Biochemist: An arginine sits on a strand of our target, the copper chaperone PCu(A)C from Robbsia andropogonis, beside a loop rich in leucine and proline.

The target sequence is: MFMALGVLLTPWPLCTLPALAGVMPANAASGATTQAYTEAPIPSATHSAASESAYRSGEGVDVNHAWVRWLPGALPAAGYMTVTNRRSGPITLIGASSPDYGEVMLHQTVHTHDHDTMTAVTALTIPAGATVRMAPGAADGYHWMLMRPSHPIAVGQQVSLRLRLADGQTIVVSMTVGPPTRLQ

The starting minibinder is: QEPPLTPAERRFMKKARPLVRAVAKALGLSEEQEERFLDRLRRKKRENPAFGPDGINDEITDFLRELRQ

Predicted structure:
């Protein structure tokens, strides 16, 4: 009965095999609003926003608004953040890991003429001075797919993501777990 | 009138329904809204056979935005 808790119950093939290719087929795995974010929460949620916005672990790279949309059941959680490269040269994100999740992947939702396509992203280059905003519905469609939590995850908790850069550096980001209703 | 469910769509819906139930409870959806959300997922699966759990997150965002109107 171990897999029953891994959030990745067999009931939901884990984005199925392509997303897990070479990683974990063993079993297929093996839920206000914009208005609230722009108006009401900002004044009162200065404390909350401050707790989400101010994690710098690598000089010259700012990460703000870092949060996880928790989803019930075996559904993957989604990680969001705004990354600004303040260095004089480009940076390249090549992945991430977490003590709180057994698998973390960068994904992009790409809107095509007929439908949306979701693609694993192995490298994301952020030019000097540029910002990438990962948020629900954002035009670029980037987000962290967070799977197989190592322990139960609850709204209001902090989880940690260690971003890996191509140059070998890492950036540790603390992320607030939010409810499925959070839109930004 | 839409065609009947294919076998692949039936398998998807069988697995999706308990997950959507949990999402609906967390979002406070009515039974009618829950069924609308399920139907939304069924159509996405029909449009894209590779549609899966990662896509459900985006659909929650779109569905909540529809409900705000």
């Amino acid at each position: 009965m171990f897999m029953a808790l891994g959030v990745l119950l067999t009931p939901w093939p884990l984005c199925t095999l392509p997303a897990l290719a070479g990683v974990m087929p063993a079993n297929a795995a093996s839920g206000a609003t914009t208005q609230a974010y722009t108006e009401a929460p900002i004044p009162s949620a200065t404390h909350s926003a401050a707790s989400e916005s101010a994690y710098r672990s690598g000089e010259g790279v700012d990460v703000n608004h870092a949060w996880v949309r928790w989803l019930p059941g075996a559904l993957p959680a989604a990680g969001y953040m705004t990354v600004t490269n303040r260095r004089s040269g480009p940076i390249t994100l090549i992945g991430a890991s977490s003590p709180d999740y057994g698998e973390v992947m960068l994904h992009q939702t790409v809107h095509t003429h007929d439908h949306d396509t979701m693609t694993a992203v192995t490298a994301l280059t952020i030019p000097a001075g540029a910002t990438v905003r990962m948020a629900p519905g954002a035009a670029d469609g980037y987000h962290w797919m967070l799977m197989r939590p190592s322990h139960p995850i609850a709204v209001g908790q902090q989880v940690s993501l260690r971003l890996r850069l191509a140059d070998g550096q890492t950036i540790v980001v603390s992320m607030t777990v939010g409810p499925p209703t959070r839109l930004q | 009138q839409e065609p009947p469910l294919t076998p692949a769509e039936r398998r998807f819906m069988k697995k999706a329904r308990p997950l959507v139930r949990a999402v609906a409870k967390a979002l406070g959806l009515s039974e009618e809204q829950e069924e609308r959300f399920l139907d939304r997922l069924r159509r996405k699966k029909r449009e894209n056979p590779a549609f899966g759990p990662d896509g459900i997150n985006d659909e929650i965002t779109d569905f909540l935005r529809e409900l705000r109107q």

Structural biologist: That is target R69. Every structure and effect we discuss is predicted, with no binding measurements behind it. Each round changes the parent, meaning the best binder so far.

Biochemist: Binder L19, in helix 1, rests against target G73 and L75. Is L19E a good or bad idea for binding?

Structural biologist: Neither, really. Predicted binding holds steady, so the parent stays. E19 keeps the contact with target L75 and hydrogen-bonds to the A74 backbone, perhaps offsetting the lost leucine.

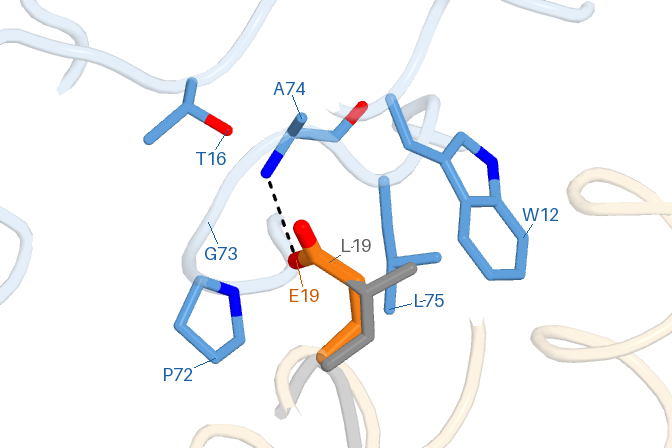
L19E near target G73, A74 and L75, with the old side chain gray, the new one orange and target residues blue. Dashes in these pictures mark polar contacts in a single prediction; the description keeps to bonds found in a majority of the models.

Biochemist: Binder N57, in helix 3, hydrogen-bonds to target R69 and Y80 and touches L71. Should I expect N57Y to boost binding?

Structural biologist: No, expect a steep decline. No reliable pose emerges; the ring is probably too bulky for this polar niche.

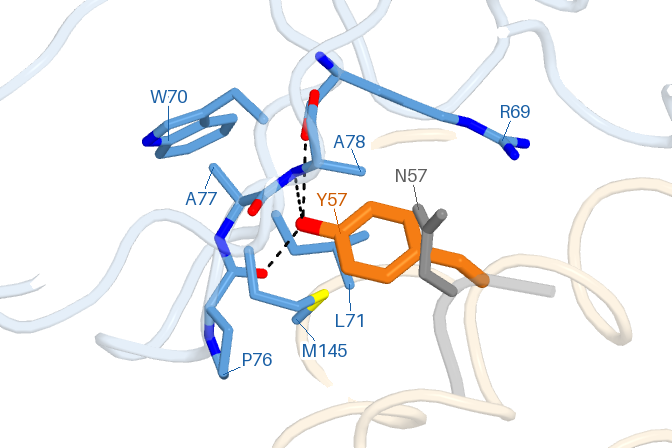
N57Y among target R69, L71, P76 and A78.

Biochemist: Binder loop residue D54 hydrogen-bonds to target H107 and H143, and binder R65 to the target's P136 backbone. Tighter or looser after D54S+R65E?

Structural biologist: Much looser, by prediction, with no dependable pose. Lost hydrogen bonds may explain it, but neither change can be blamed alone.

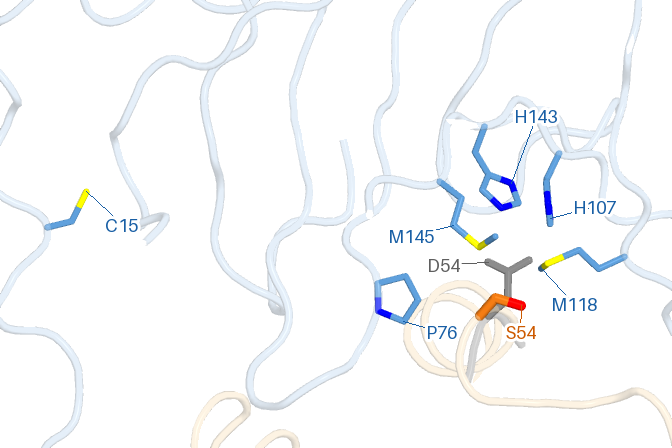
D54S near target H107, M118, H143 and M145.

Biochemist: Binder G55, in that loop, grazes target M118, while binder D58 hydrogen-bonds to target T109. Does G55M+D58A compromise binding?

Structural biologist: No, it is predicted to match the parent, which stays. M55 lies against target M118, while A58 gives up the hydrogen bond. A gain and a loss may cancel.

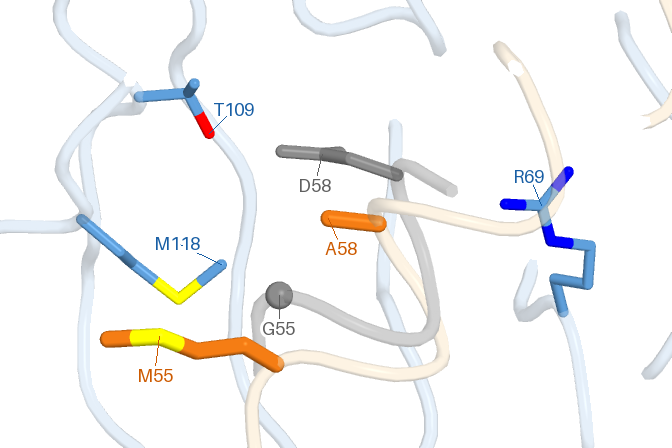
G55M+D58A with target R69, T109 and M118.

Biochemist: Binder A26, in helix 1, skims target P72 and P180, and D54 has those histidine partners. Will the target be bound less tightly after A26F+D54L?

Structural biologist: Yes, less tightly in the model. The binder shifts, with F26 against target W70, P72 and P180, and L54 against target P76 and M145. Crowding or the missing histidine bonds could be responsible.

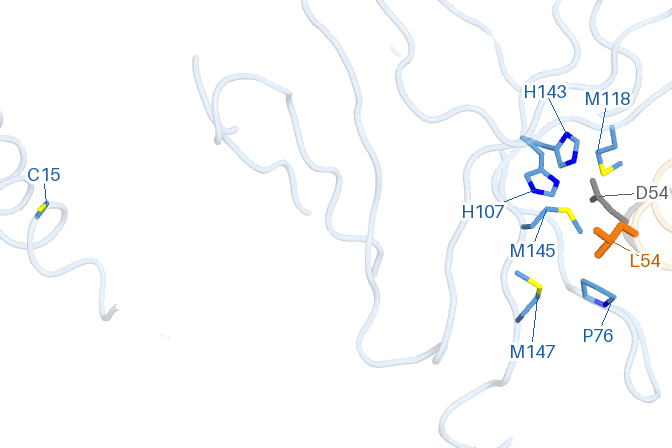
D54L near target P76, H107, H143 and M145.

Biochemist: Back to binder N57, the partner of target R69. Good or bad idea, N57D?

Structural biologist: Bad idea; predicted binding drops sharply, and the pose is uncertain. Aspartate has the same size and a charge that suits arginine, so I suspect the amide's ability to donate hydrogen bonds matters.

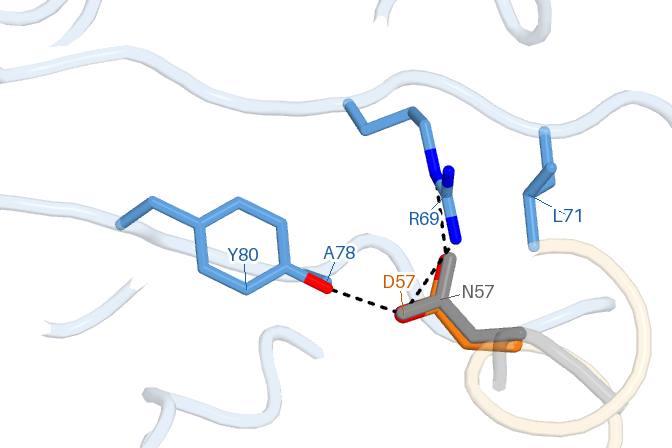
N57D with target R69, L71, A78 and Y80.

Biochemist: Binder I60, in helix 3, sits against target L71. Should I expect a boost from I60E?

Structural biologist: No, expect a large decline, with no trustworthy placement. Burying a charge against leucine is probably costly.

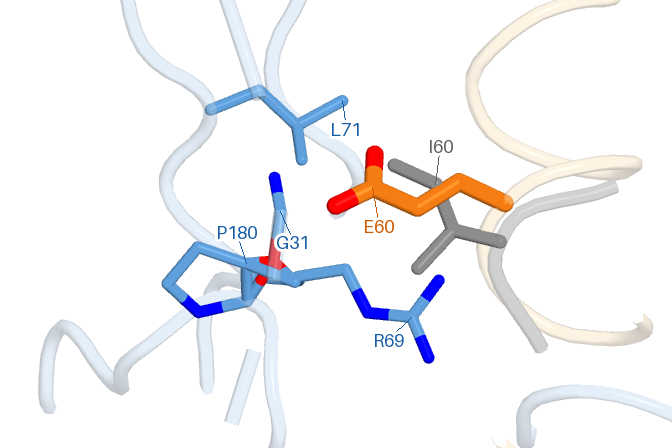
I60E laid onto the parent's pose, near target R69, L71 and P180.

Biochemist: Tighter or looser if I60Y offers target L71 a ring in place of isoleucine?

Structural biologist: Far looser, the prediction says, again without a settled pose. The spot seems to need a compact shape as well as nonpolar character.

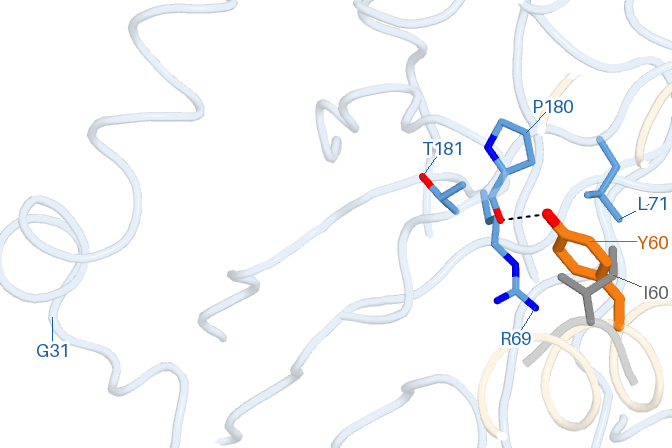
I60Y near target R69, L71, P180 and T181.

Biochemist: Does A26M, at that light contact with target P72 and P180, compromise binding?

Structural biologist: Yes, it compromises predicted binding. Like phenylalanine, methionine reaches target W70 and both prolines, yet the added contact brings no benefit. Perhaps only a small residue fits comfortably.

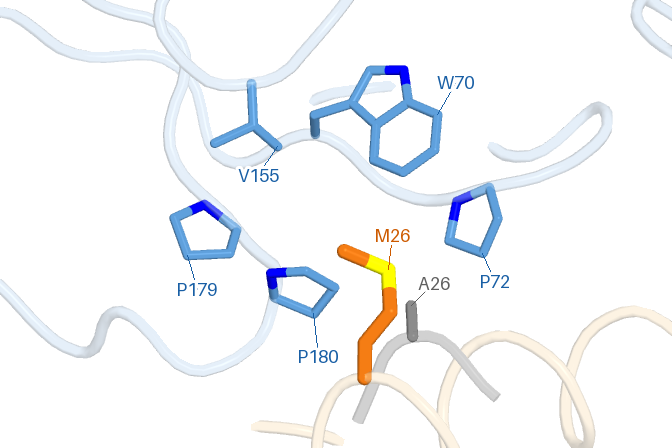
A26M beside target W70, P72 and P180.

Biochemist: Binder A22, a helical turn earlier, touches target P72. Will the target be held less tightly after A22D?

Structural biologist: No, about equally tightly, as computed, so the parent stays. D22 still touches P72, and its charge may remain in water.

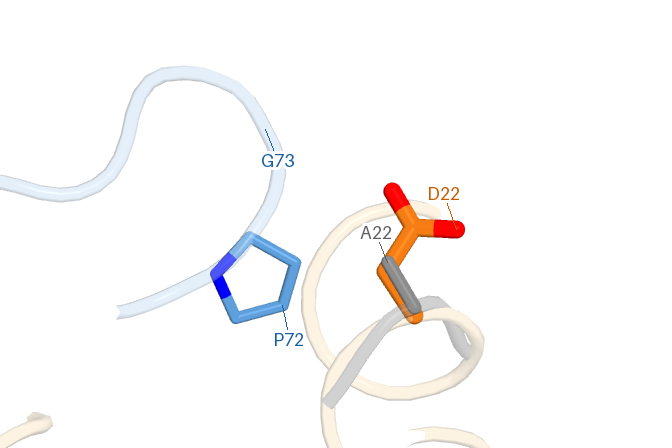
A22D beside target P72 and G73.

Biochemist: Binder K15, in helix 1, has no lasting target contact, while I60 meets target L71. Is K15M+I60Q a good or bad idea?

Structural biologist: Bad idea; modelled binding falls steeply, leaving no clear pose. The other replacements of I60 make glutamine the likelier cause, though this round doesn't isolate it.

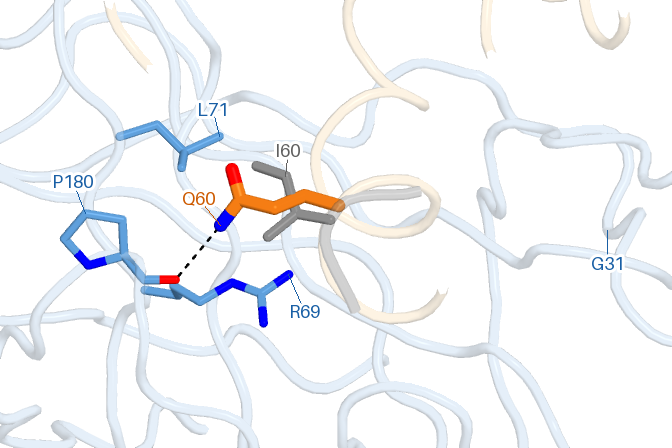
I60Q near target R69, L71 and P180.

Biochemist: Binder G55 only brushes target M118. Should I expect G55Y to boost binding?

Structural biologist: Yes, a large boost is predicted, and this becomes the parent. Y55 settles against target T117 and M118 and hydrogen-bonds to the M118 backbone. The binder shifts, and its N57 trades a bond to target Y80 for one to the P76 backbone. The ring probably fills space that glycine leaves empty; methionine, tried only alongside D58A, lacks that backbone bond.

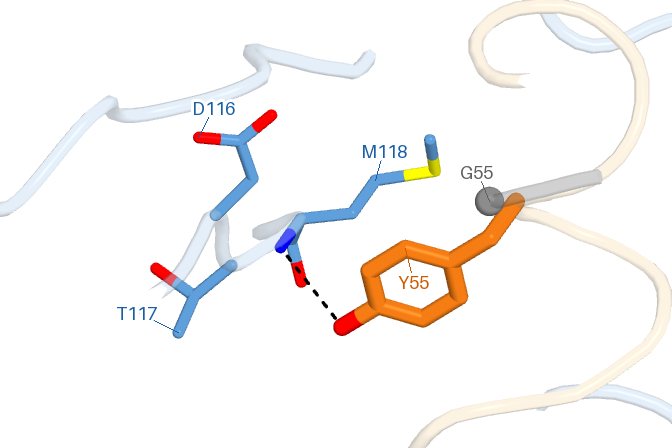
G55Y with target D116, T117 and M118.

Biochemist: In this parent, binder A22 touches target P72, and binder D54 touches target M145. Tighter or looser after A22K+D54R?

Structural biologist: Tighter, by prediction, so both carry forward. K22 stays on target P72 and R54 meets target P76. As the pose moves, binder K44 forms a salt bridge with target D116 and binder F51 reaches target M118, while binder N48 releases target H115 and D116. Those indirect gains may be the reason, but I can't divide the credit between the changes.

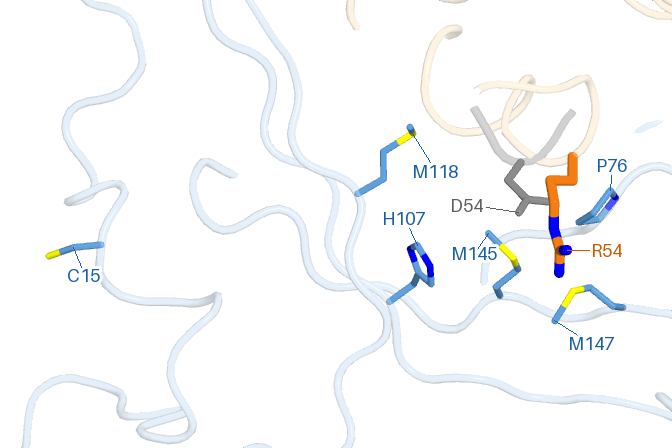
D54R near target P76, H107, M145 and M147.

Biochemist: So binder loop residue F51 now leans on target M118. Does F51V compromise binding?

Structural biologist: Yes, severely, in the model. V51 has no stable target contact, and the binder moves, taking R54 off target P76 and Y55 off target M145. Phenylalanine's reach probably helps seat the whole loop.

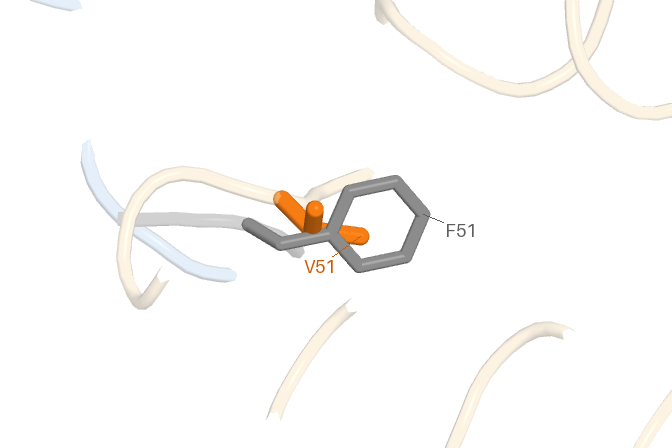
F51V, with the old binder laid onto the new pose and no target residue close enough to draw.

Biochemist: Binder Y55 lies against target H107, M118 and M145, sharing M118 with F51. Will the target be bound less tightly after F51V+Y55F?

Structural biologist: Yes, expect much weaker binding. V51 again loses contact, and F55 merely grazes target D116. Since F51V is so damaging alone, this doesn't establish what the tyrosine hydroxyl is worth.

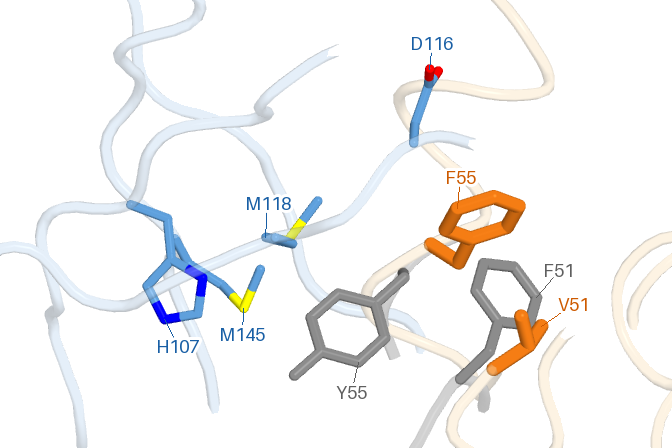
F51V+Y55F with target H107, D116, M118 and M145.

Biochemist: Binder L64, in helix 3, now scarcely reaches target L183. Good or bad idea, L64M?

Structural biologist: Neither, really. Computed binding holds steady, and the parent stays. M64 rests on target L183, but binder F51 and R54 lose their contacts, so the effects may balance.

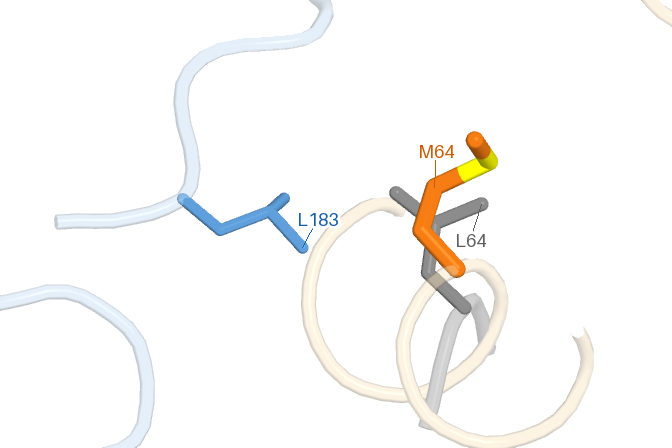
L64M beside target L183.

Biochemist: Which design comes out best overall?

Structural biologist: The one carrying A22K+D54R+G55Y, predicted to bind far better than the start, with a confidently modelled interface.

Its sequence is: QEPPLTPAERRFMKKARPLVRKVAKALGLSEEQEERFLDRLRRKKRENPAFGPRYINDEITDFLRELRQ

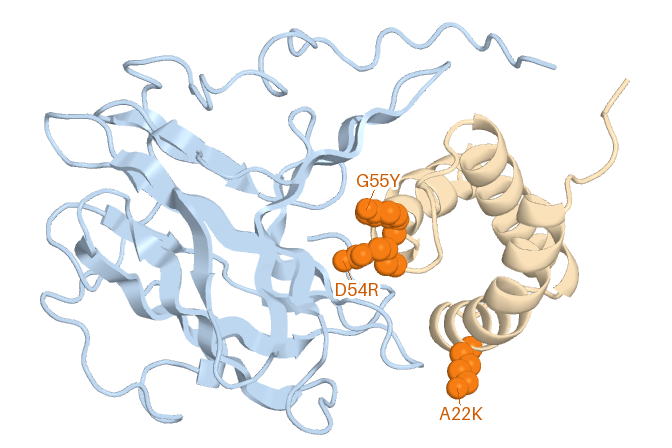
The final complex, with the target pale blue, the binder pale orange and the A22K+D54R+G55Y side chains as orange spheres.

Biochemist: What does this target want from a binder, then?

Structural biologist: The predictions favor asparagine at binder position 57, hydrogen-bonding to target R69 and nearby backbone, and isoleucine at 60 against target L71. They also favor aromatic residues in the binder loop, F51 and Y55, around target M118. Binder K22 and R54 help when introduced together, while positions 19, 22 and 64 tolerate the replacements tried. They argue against bulk at 26, aspartate or tyrosine at 57, polar or large side chains at 60, and trimming F51 to valine.